A tyrosine on a helix of the target, an ECF-subfamily sigma-24 subunit of RNA polymerase from Chlorobiaceae, sits where all three CDR loops of the starting nanobody meet.

Target sequence: MVHIRKTPLEVLDDIYNLAYWMTGTEERTTDLVNRTYVNIEHNASEADILKTFRECYVDTYGQQPSLHITEEEKPDNVSLLTSLSQKAADVKLSVLLSEISGLGHAQIAEILGRPIETIRQWLFWGRKFMAHDGQLKASA

Starting nanobody: QLQLVESGGGLVQAGGSMRLSCAASGSIRGYLMGWHRQAPGKQRELVAAIVDGVANYDDSVKGRFTISRDNTKNTVYLQMNSLKVEDTAVYYCARKDPGPIGSNYWGQGTQVTVSS

Here is the predicted structure of the unmutated complex.
Amino acid sequence: MVHIRKTPLEVLDDIYNLAYWMTGTEERTTDLVNRTYVNIEHNASEADILKTFRECYVDTYGQQPSLHITEEEKPDNVSLLTSLSQKAADVKLSVLLSEISGLGHAQIAEILGRPIETIRQWLFWGRKFMAHDGQLKASA
Amino acid sequence: QLQLVESGGGLVQAGGSMRLSCAASGSIRGYLMGWHRQAPGKQRELVAAIVDGVANYDDSVKGRFTISRDNTKNTVYLQMNSLKVEDTAVYYCARKDPGPIGSNYWGQGTQVTVSS
């Protein structure tokens, strides 16, 4: 998938949306947006802003977003469920970076510091969990 | 039921200045607030946005327009300087509703006309 470079205004809109989806409240959203933008250079790329956003989120909240796994979503591999739960913030963010920011697997892998094959797995399972939990629309 | 009411538009000569106001019936604190514009025959476009102290602008207005807010008055402002004929449009205030729907609350708009 080819990602078209976004304007600074489009990036701010994305960061606001990402912050709300990751934190769930207007107060936490504003705090996270401010922290992100205080910690970037004025010439920061979209990727640099997103890396800083992820760092600020994890520093403040750890890996504990509202990503819920139910019995209906049990995969055949319990070890996979455990691994996804331990990385829940990054799994959720990978899905949001795809859905909100329109990034491809390689770009998401760079931002999250993960192998691209991990991102493919996270997008597959993360979308299922988030769609079931009502956080995303079901999509292809 | 949030209501947004824009004011301050009108006729201005090119090179002039104008300040738009957007009064909200409820809190704007914690929301991304934006000014959009729609010229005749064109799509509505976002030209400035602010959340708390973070503001950004479309390239076409950067350096000429300044978005600001007053949380105690629940009001957002757009200071427009060095106006050009191509800035002629209906200007709309919006409050972003984040979450799954991702829609905006919109005002009714205020006409800005820049004459040469």
């Amino acid at each position: 998938m080819v990602h078209i470079r976004k304007t600074p205004l489009e990036v701010l809109d994305d960061i606001y949306n990402l912050a709300y989806w990751m934190t769930g409240t207007e107060e936490r959203t504003t705090d996270l947006v401010n922290r992100t933008y205080v910690n970037i250079e004025h010439n920061a790329s979209e990727a640099d802003i997103l890396k800083t956003f992820r760092e600020c989120y994890v520093d403040t909240y750890g890996q504990q977003p509202s990503l819920h796994i139910t019995e209906e979503e049990k995969p055949d591999n319990v070890s996979l469920l455990t691994s996804l739960s331990q990385k829940a913030a990054d799994v959720k963010l990978s899905v949001l970076l795809s859905e909100i920011s329109g990034l491809g697997h390689a770009q998401i892998a760079e931002i999250l510091g993960r192998p691209i094959e991990t991102i493919r797995q996270w997008l597959f399972w993360g979308r299922k969990f988030m769609a079931h939990d009502g956080q995303l629309k079901a999509s292809a | 039921q949030l209501q947004l009411v824009e004011s301050g538009g009108g006729l201005v000569q090119a090179g002039g200045s104008m300040r738009l106001s957007c009064a909200a019936s409820g809190s704007i604190r914690g929301y991304l607030m934006g000014w959009h514009r729609q010229a005749p025959g064109k799509q509505r476009e976002l030209v400035a946005a602010i959340v708390d102290g973070v503001a950004n602008y479309d390239d076409s207005v950067k350096g000429r327009f300044t978005i600001s807010r007053d949380n105690t008055k629940n009001t957002v402002y757009l200071q427009m300087n060095s106006l050009k004929v191509e800035d002629t449009a209906v200007y709309y205030c919006a409050r972003k509703d984040p979450g799954p729907i991702g829609s905006n609350y919109w005002g009714q708009g205020t006409q800005v006309t820049v004459s040469s």

That residue is the target's Tyr16, with numbering sequential along each chain rather than by an antibody scheme. All structures and outcomes here are computed predictions, plausible but untested by experiment. Each trial makes swaps in the incumbent, the best binder so far.

## Trial 1: G30W, A55E, Y57F

In CDR1, Gly30 makes a backbone hydrogen bond to target Tyr16. In CDR2, Ala55 has no steady contact and Tyr57 grazes target Leu9. What do G30W, A55E and Y57F do together?

Predicted binding is greatly reduced. The binder cannot be placed reliably, and no single swap can be blamed.

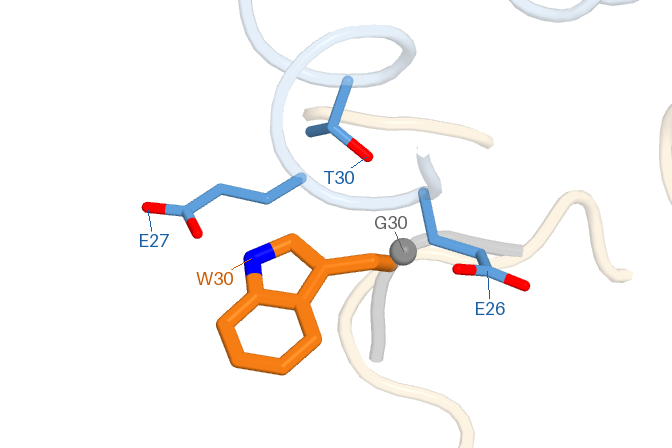
G30W laid onto the earlier pose, with the old side chain gray, the new one orange, and target Glu26, Glu27 and Thr30 blue. Only one of the repeated predictions is pictured each time, with dashes for its possible hydrogen bonds; a bond that most other predictions lack is treated as absent in the text.

## Trial 2: N56F

Asn56 in CDR2 rests against target Pro8. How does the aromatic swap N56F fare?

It is predicted to be very damaging. No dependable pose emerges, perhaps because the ring is too large for this spot.

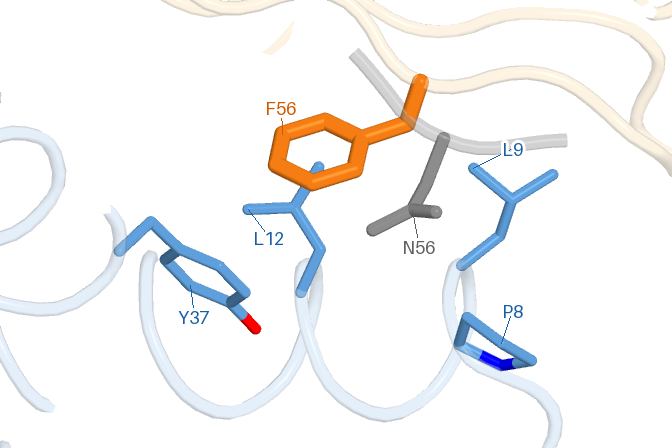
N56F beside target Pro8, Leu9, Leu12 and Tyr37.

## Trial 3: A49V

Ala49 in CDR2 just reaches target Leu9 and Leu12. What comes of enlarging it with A49V?

Predicted binding is reduced, and the binder's placement becomes uncertain. Light contact with hydrophobic residues need not mean there is room to fill.

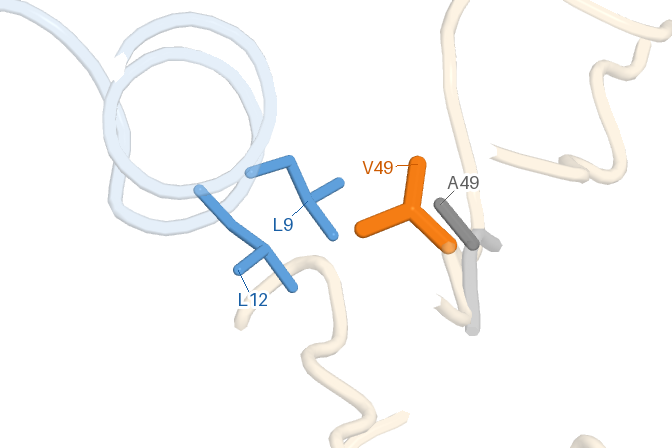
A49V with target Leu9 and Leu12.

## Trial 4: G30N

The binder's Gly30 offers only its backbone to target Tyr16. What happens when G30N adds a polar side chain?

Predicted binding is improved, and this variant becomes the incumbent. Asn30 lies against target Glu26, Glu27 and Thr30, hydrogen-bonding to Thr30 through both side chain and backbone. Binder Val51 also reaches target Val33. These gains probably outweigh the lost hydrogen bond from binder Tyr31 to target Glu26.

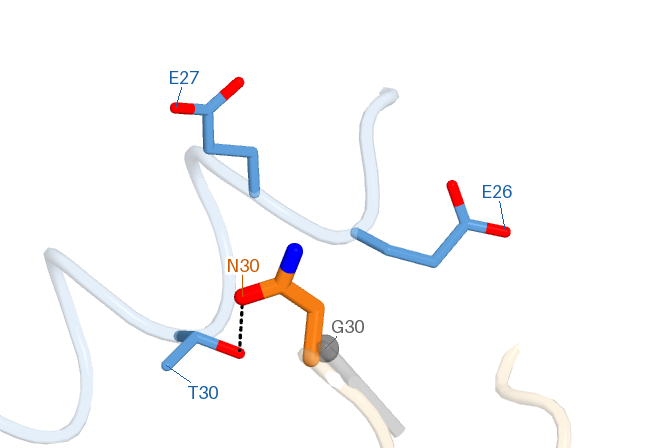
G30N with target Glu26, Glu27 and Thr30.

## Trial 5: V51Y

Val51 in CDR2 nestles among target Tyr16, Thr30 and Val33. What is the effect of V51Y?

Predicted binding is sharply reduced. No reliable complex forms in the model, suggesting that a space suited to valine cannot hold tyrosine.

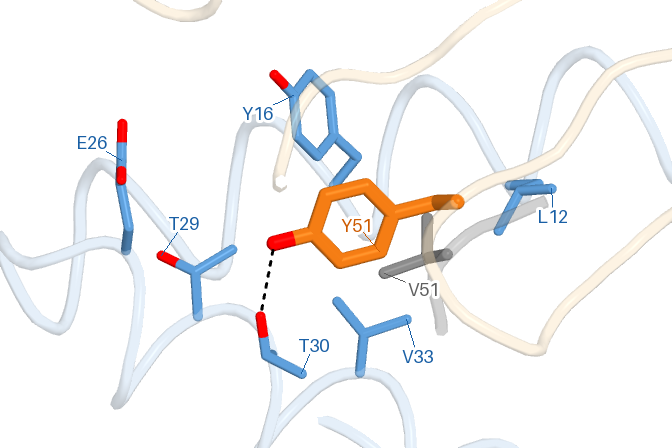
V51Y among target residues including Tyr16, Thr30 and Val33.

## Trial 6: P100S

Pro100 in CDR3 leans on target Trp21. What follows when P100S removes its ring?

The swap is predicted to be advantageous and is kept. Ser100 has no steady partner, but binder Ile101 takes over against Trp21, and binder Leu32 and Val54 meet target Leu12. Hydrogen bonds from binder Leu32 to target Tyr16 and from binder Asp52 to target Asn34 are lost. A more flexible loop may let the interface settle better overall.

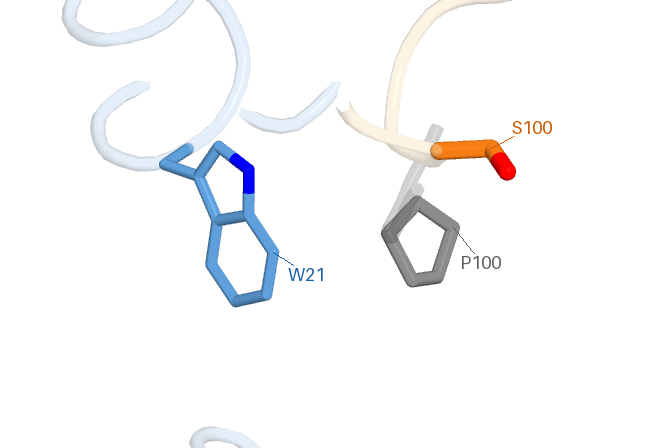
P100S next to target Trp21.

## Trial 7: A49F

Binder Ala49 still brushes target Leu9 and Leu12. How does a ring fare here, in A49F?

Predicted binding is greatly reduced. Phe49 does press against both leucines, but binder Asn30 loses its packing and backbone hydrogen bond with target Thr30. Taken with A49V, this suggests that extra bulk here disturbs the fit elsewhere.

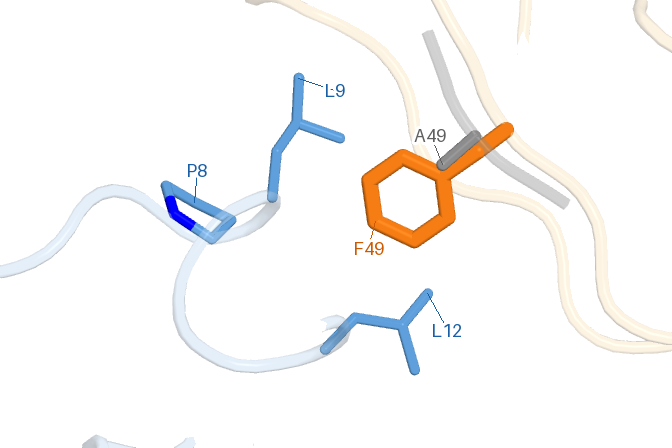
A49F with target Pro8, Leu9 and Leu12.

## Trial 8: A55P

Ala55 in CDR2 now lightly touches target Leu12. What does A55P do?

It is predicted to be damaging. Pro55 makes no lasting contact, and its neighbors rearrange: Val54 leaves target Leu12 and Tyr37, while Asn56 trades target Pro8 for Leu12. Proline's restricted backbone probably reshapes the loop.

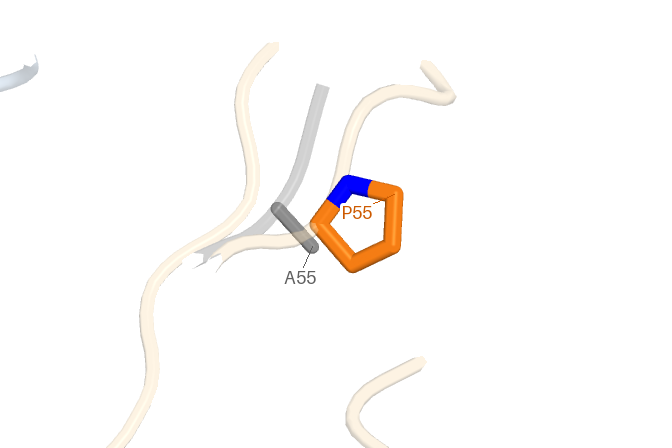
A55P, with no target residue near enough to draw.

## Trial 9: P98V

Pro98 in CDR3 sits against target Tyr20 and Glu26. Does P98V make a difference?

Predicted binding is essentially unchanged, so the incumbent stays. Val98 contacts target Tyr16 and Tyr20. CDR2 regains contacts with target Asn34, while binder Asn30 loses its backbone bond to target Thr30. Either compact nonpolar side chain seems to suit these tyrosines.

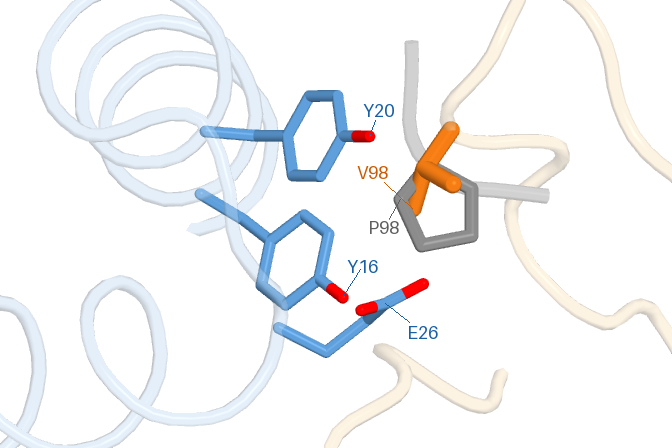
P98V with target Tyr16, Tyr20 and Glu26.

## Trial 10: S103Y

Ser103 in CDR3 has no steady contact with the target. What results from S103Y?

Predicted binding is improved, and the swap is carried forward. Tyr103 has no steady contact either. Binder Leu32 regains its backbone bond to target Tyr16, and binder Pro98 returns to that ring, while binder Ile101 and Asn56 lose contacts. The benefit may be indirect, as the contacts do not clearly explain it.

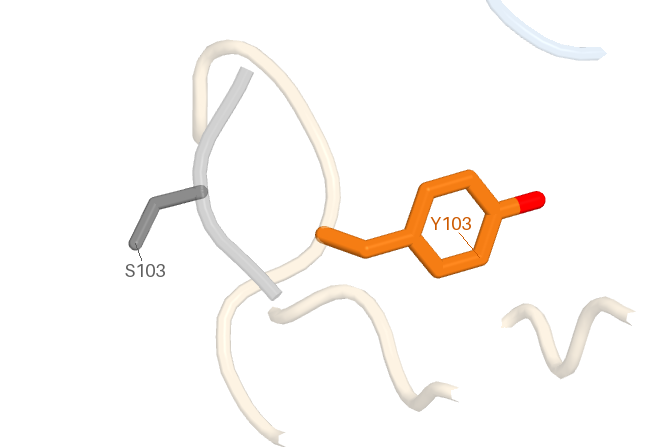
S103Y, with the old binder laid onto the new pose and no target residue near enough to draw.

## Trial 11: N30S, V54H, Y57L

Binder Asn30 engages target Tyr16, Glu26 and Thr30, binder Val54 lies on target Asn34 and Tyr37, and binder Tyr57 grazes target Leu9. How do N30S, V54H and Y57L fare in combination?

The set is predicted to be very damaging. Ser30 makes backbone bonds but lacks the side-chain bond to Thr30, His54 meets target Leu12 and Tyr37, and Leu57 still skims Leu9. The lost bond or the more polar residue at 54 could matter, but their effects cannot be separated.

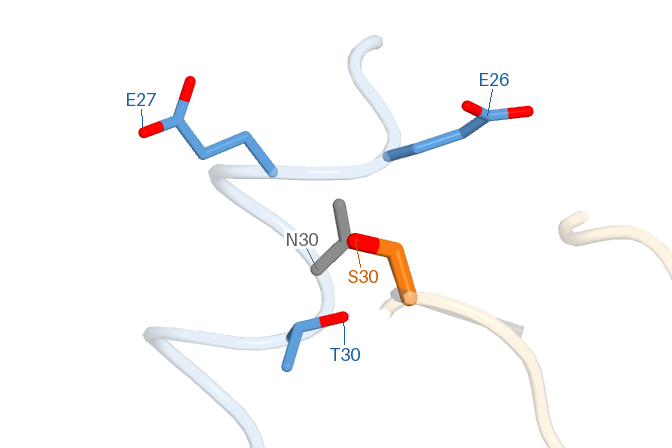
N30S with target Glu26, Glu27 and Thr30.

## Trial 12: L32R

Leu32 in CDR1 fits against target Leu12 and Tyr16, with a backbone hydrogen bond to the latter. What if L32R brings in a positive charge?

Predicted binding is severely reduced, with no trustworthy pose. A long, charged side chain probably suits this hydrophobic patch poorly.

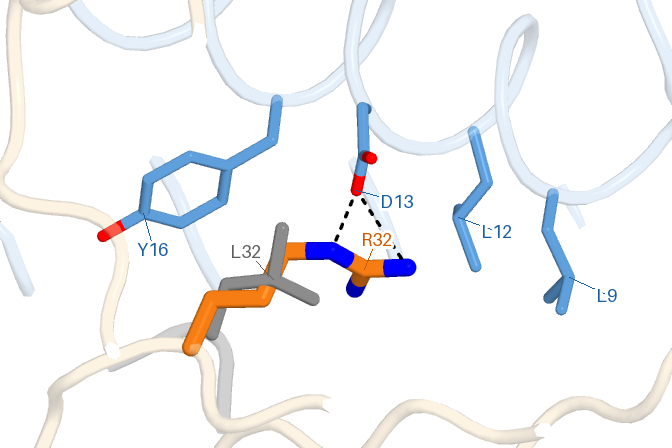
L32R with target Leu9, Leu12, Asp13 and Tyr16.

## Trial 13: L32I

L32I replaces the same leucine, against target Leu12 and Tyr16, with its isomer. What is the result?

Here too, predicted binding is greatly reduced. The binder shifts, leaving Ile32 in faint contact with target Leu81, Leu84 and Ser85. Shape seems to matter as well as hydrophobicity, since isoleucine branches closer to the backbone.

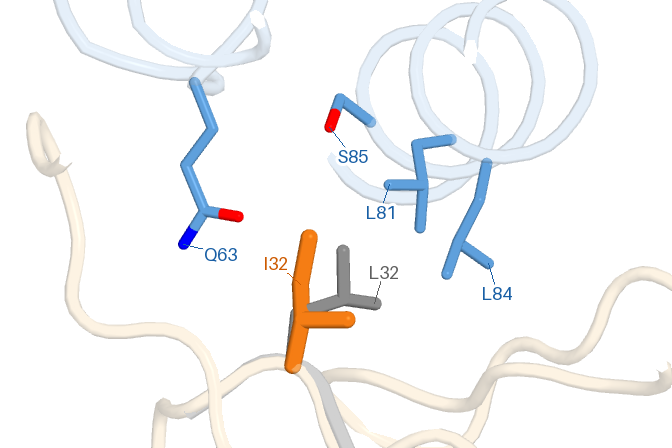
L32I with target Gln63, Leu81, Leu84 and Ser85, the old binder laid onto the new pose.

## Trial 14: L32K

What happens when L32K puts an unbranched, flexible chain where binder Leu32 meets target Leu12 and Tyr16?

The swap is predicted to be highly damaging. No convincing pose is found. Lysine adds charge and, like the other replacements, presumably fails to reproduce leucine's fit.

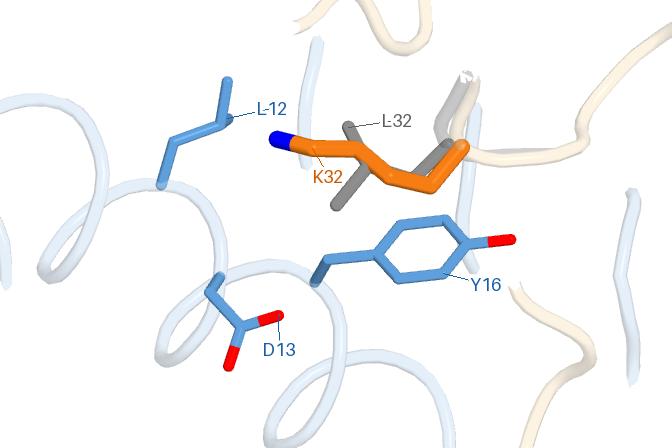
L32K laid onto the earlier pose, with target Leu12, Asp13 and Tyr16.

## Trial 15: D52N

Asp52 in CDR2 touches target Thr30 and hydrogen-bonds to target Asn34. What does removing its charge with D52N do?

The swap is predicted to be tolerated, with no clear gain, and is not kept. Asn52 rests on Asn34 and bonds to the backbone of Thr30. The negative charge appears dispensable.

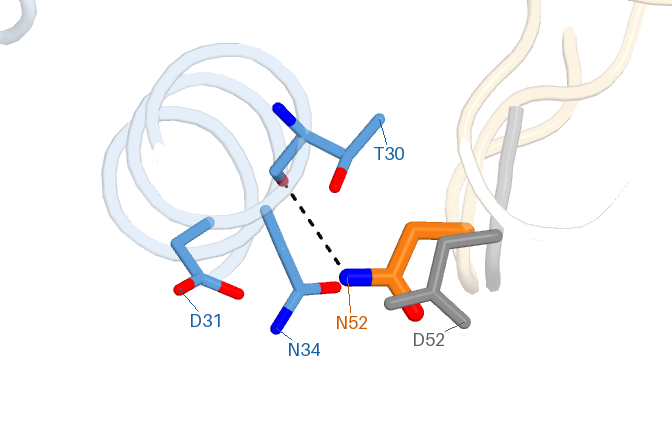
D52N with target Thr30, Asp31 and Asn34.

## Trial 16: D52G, D97S, S100G

Binder Asp52 contacts target Thr30 and Asn34. In CDR3, Asp97 grazes target Tyr16, and Ser100 now makes a backbone bond to target Asn17. What comes of shrinking all three with D52G, D97S and S100G?

Predicted binding is improved, giving a new incumbent. Gly52 only brushes Thr30 and Asn34, but neighboring Gly53 gains a backbone bond to Asn34. Ser97 lightly touches Asn17, and Gly100 keeps the backbone bond to it. Binder Asn30 loses its side-chain bond to Thr30, and binder Leu32 its backbone bond to Tyr16. Freer loops or less negative charge near an acidic surface may help, though no single swap can be credited.

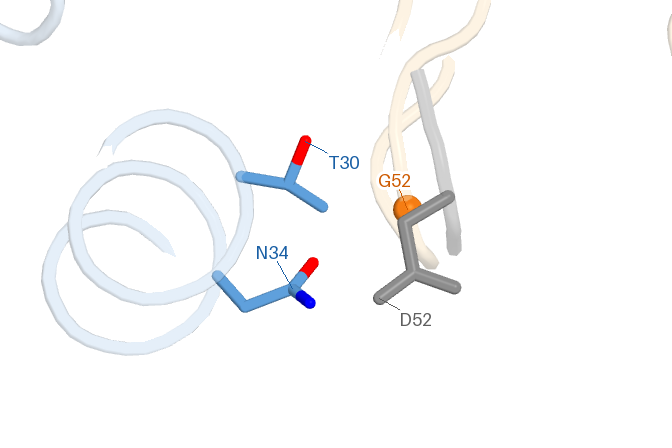
D52G with target Thr30 and Asn34.

## The resulting design

The best design overall carries G30N, D52G, D97S, P100G (by way of serine) and S103Y. Its predicted binding is greatly improved over the start, and its interface is modelled with confidence.

Final sequence: QLQLVESGGGLVQAGGSMRLSCAASGSIRNYLMGWHRQAPGKQRELVAAIVGGVANYDDSVKGRFTISRDNTKNTVYLQMNSLKVEDTAVYYCARKSPGGIGYNYWGQGTQVTVSS

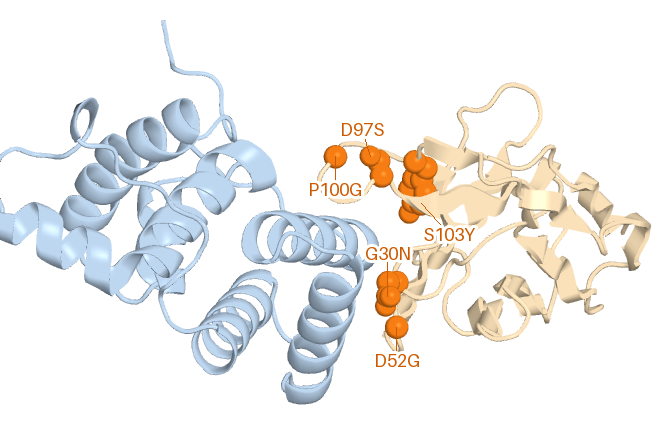
The final complex, with the target pale blue, the binder pale orange, and side chains that differ from the start as orange spheres.

## What this target asks of a binder

The predictions favor compact nonpolar side chains around target Tyr16: leucine specifically at binder position 32, valine at 51, and proline or valine at 98. Binder Leu46 covers target Leu9, and binder Val54 covers target Leu12, Val33 and Tyr37. Binder Lys96 forms a salt bridge with target Asp13, although no trial tests it.

At the polar parts of the site, they favor asparagine at binder position 30, against target Glu26, Glu27 and Thr30. Small residues suit binder positions 52 and 100, where the loops use their backbones to bond with target Asn34 and Asn17. Tyrosine at binder position 103 is favored without a steady contact.

In the binder, the predictions argue against added bulk at 49, aromatic rings at 51 or 56, proline at 55, and replacing Leu32 with a positively charged residue or even with isoleucine.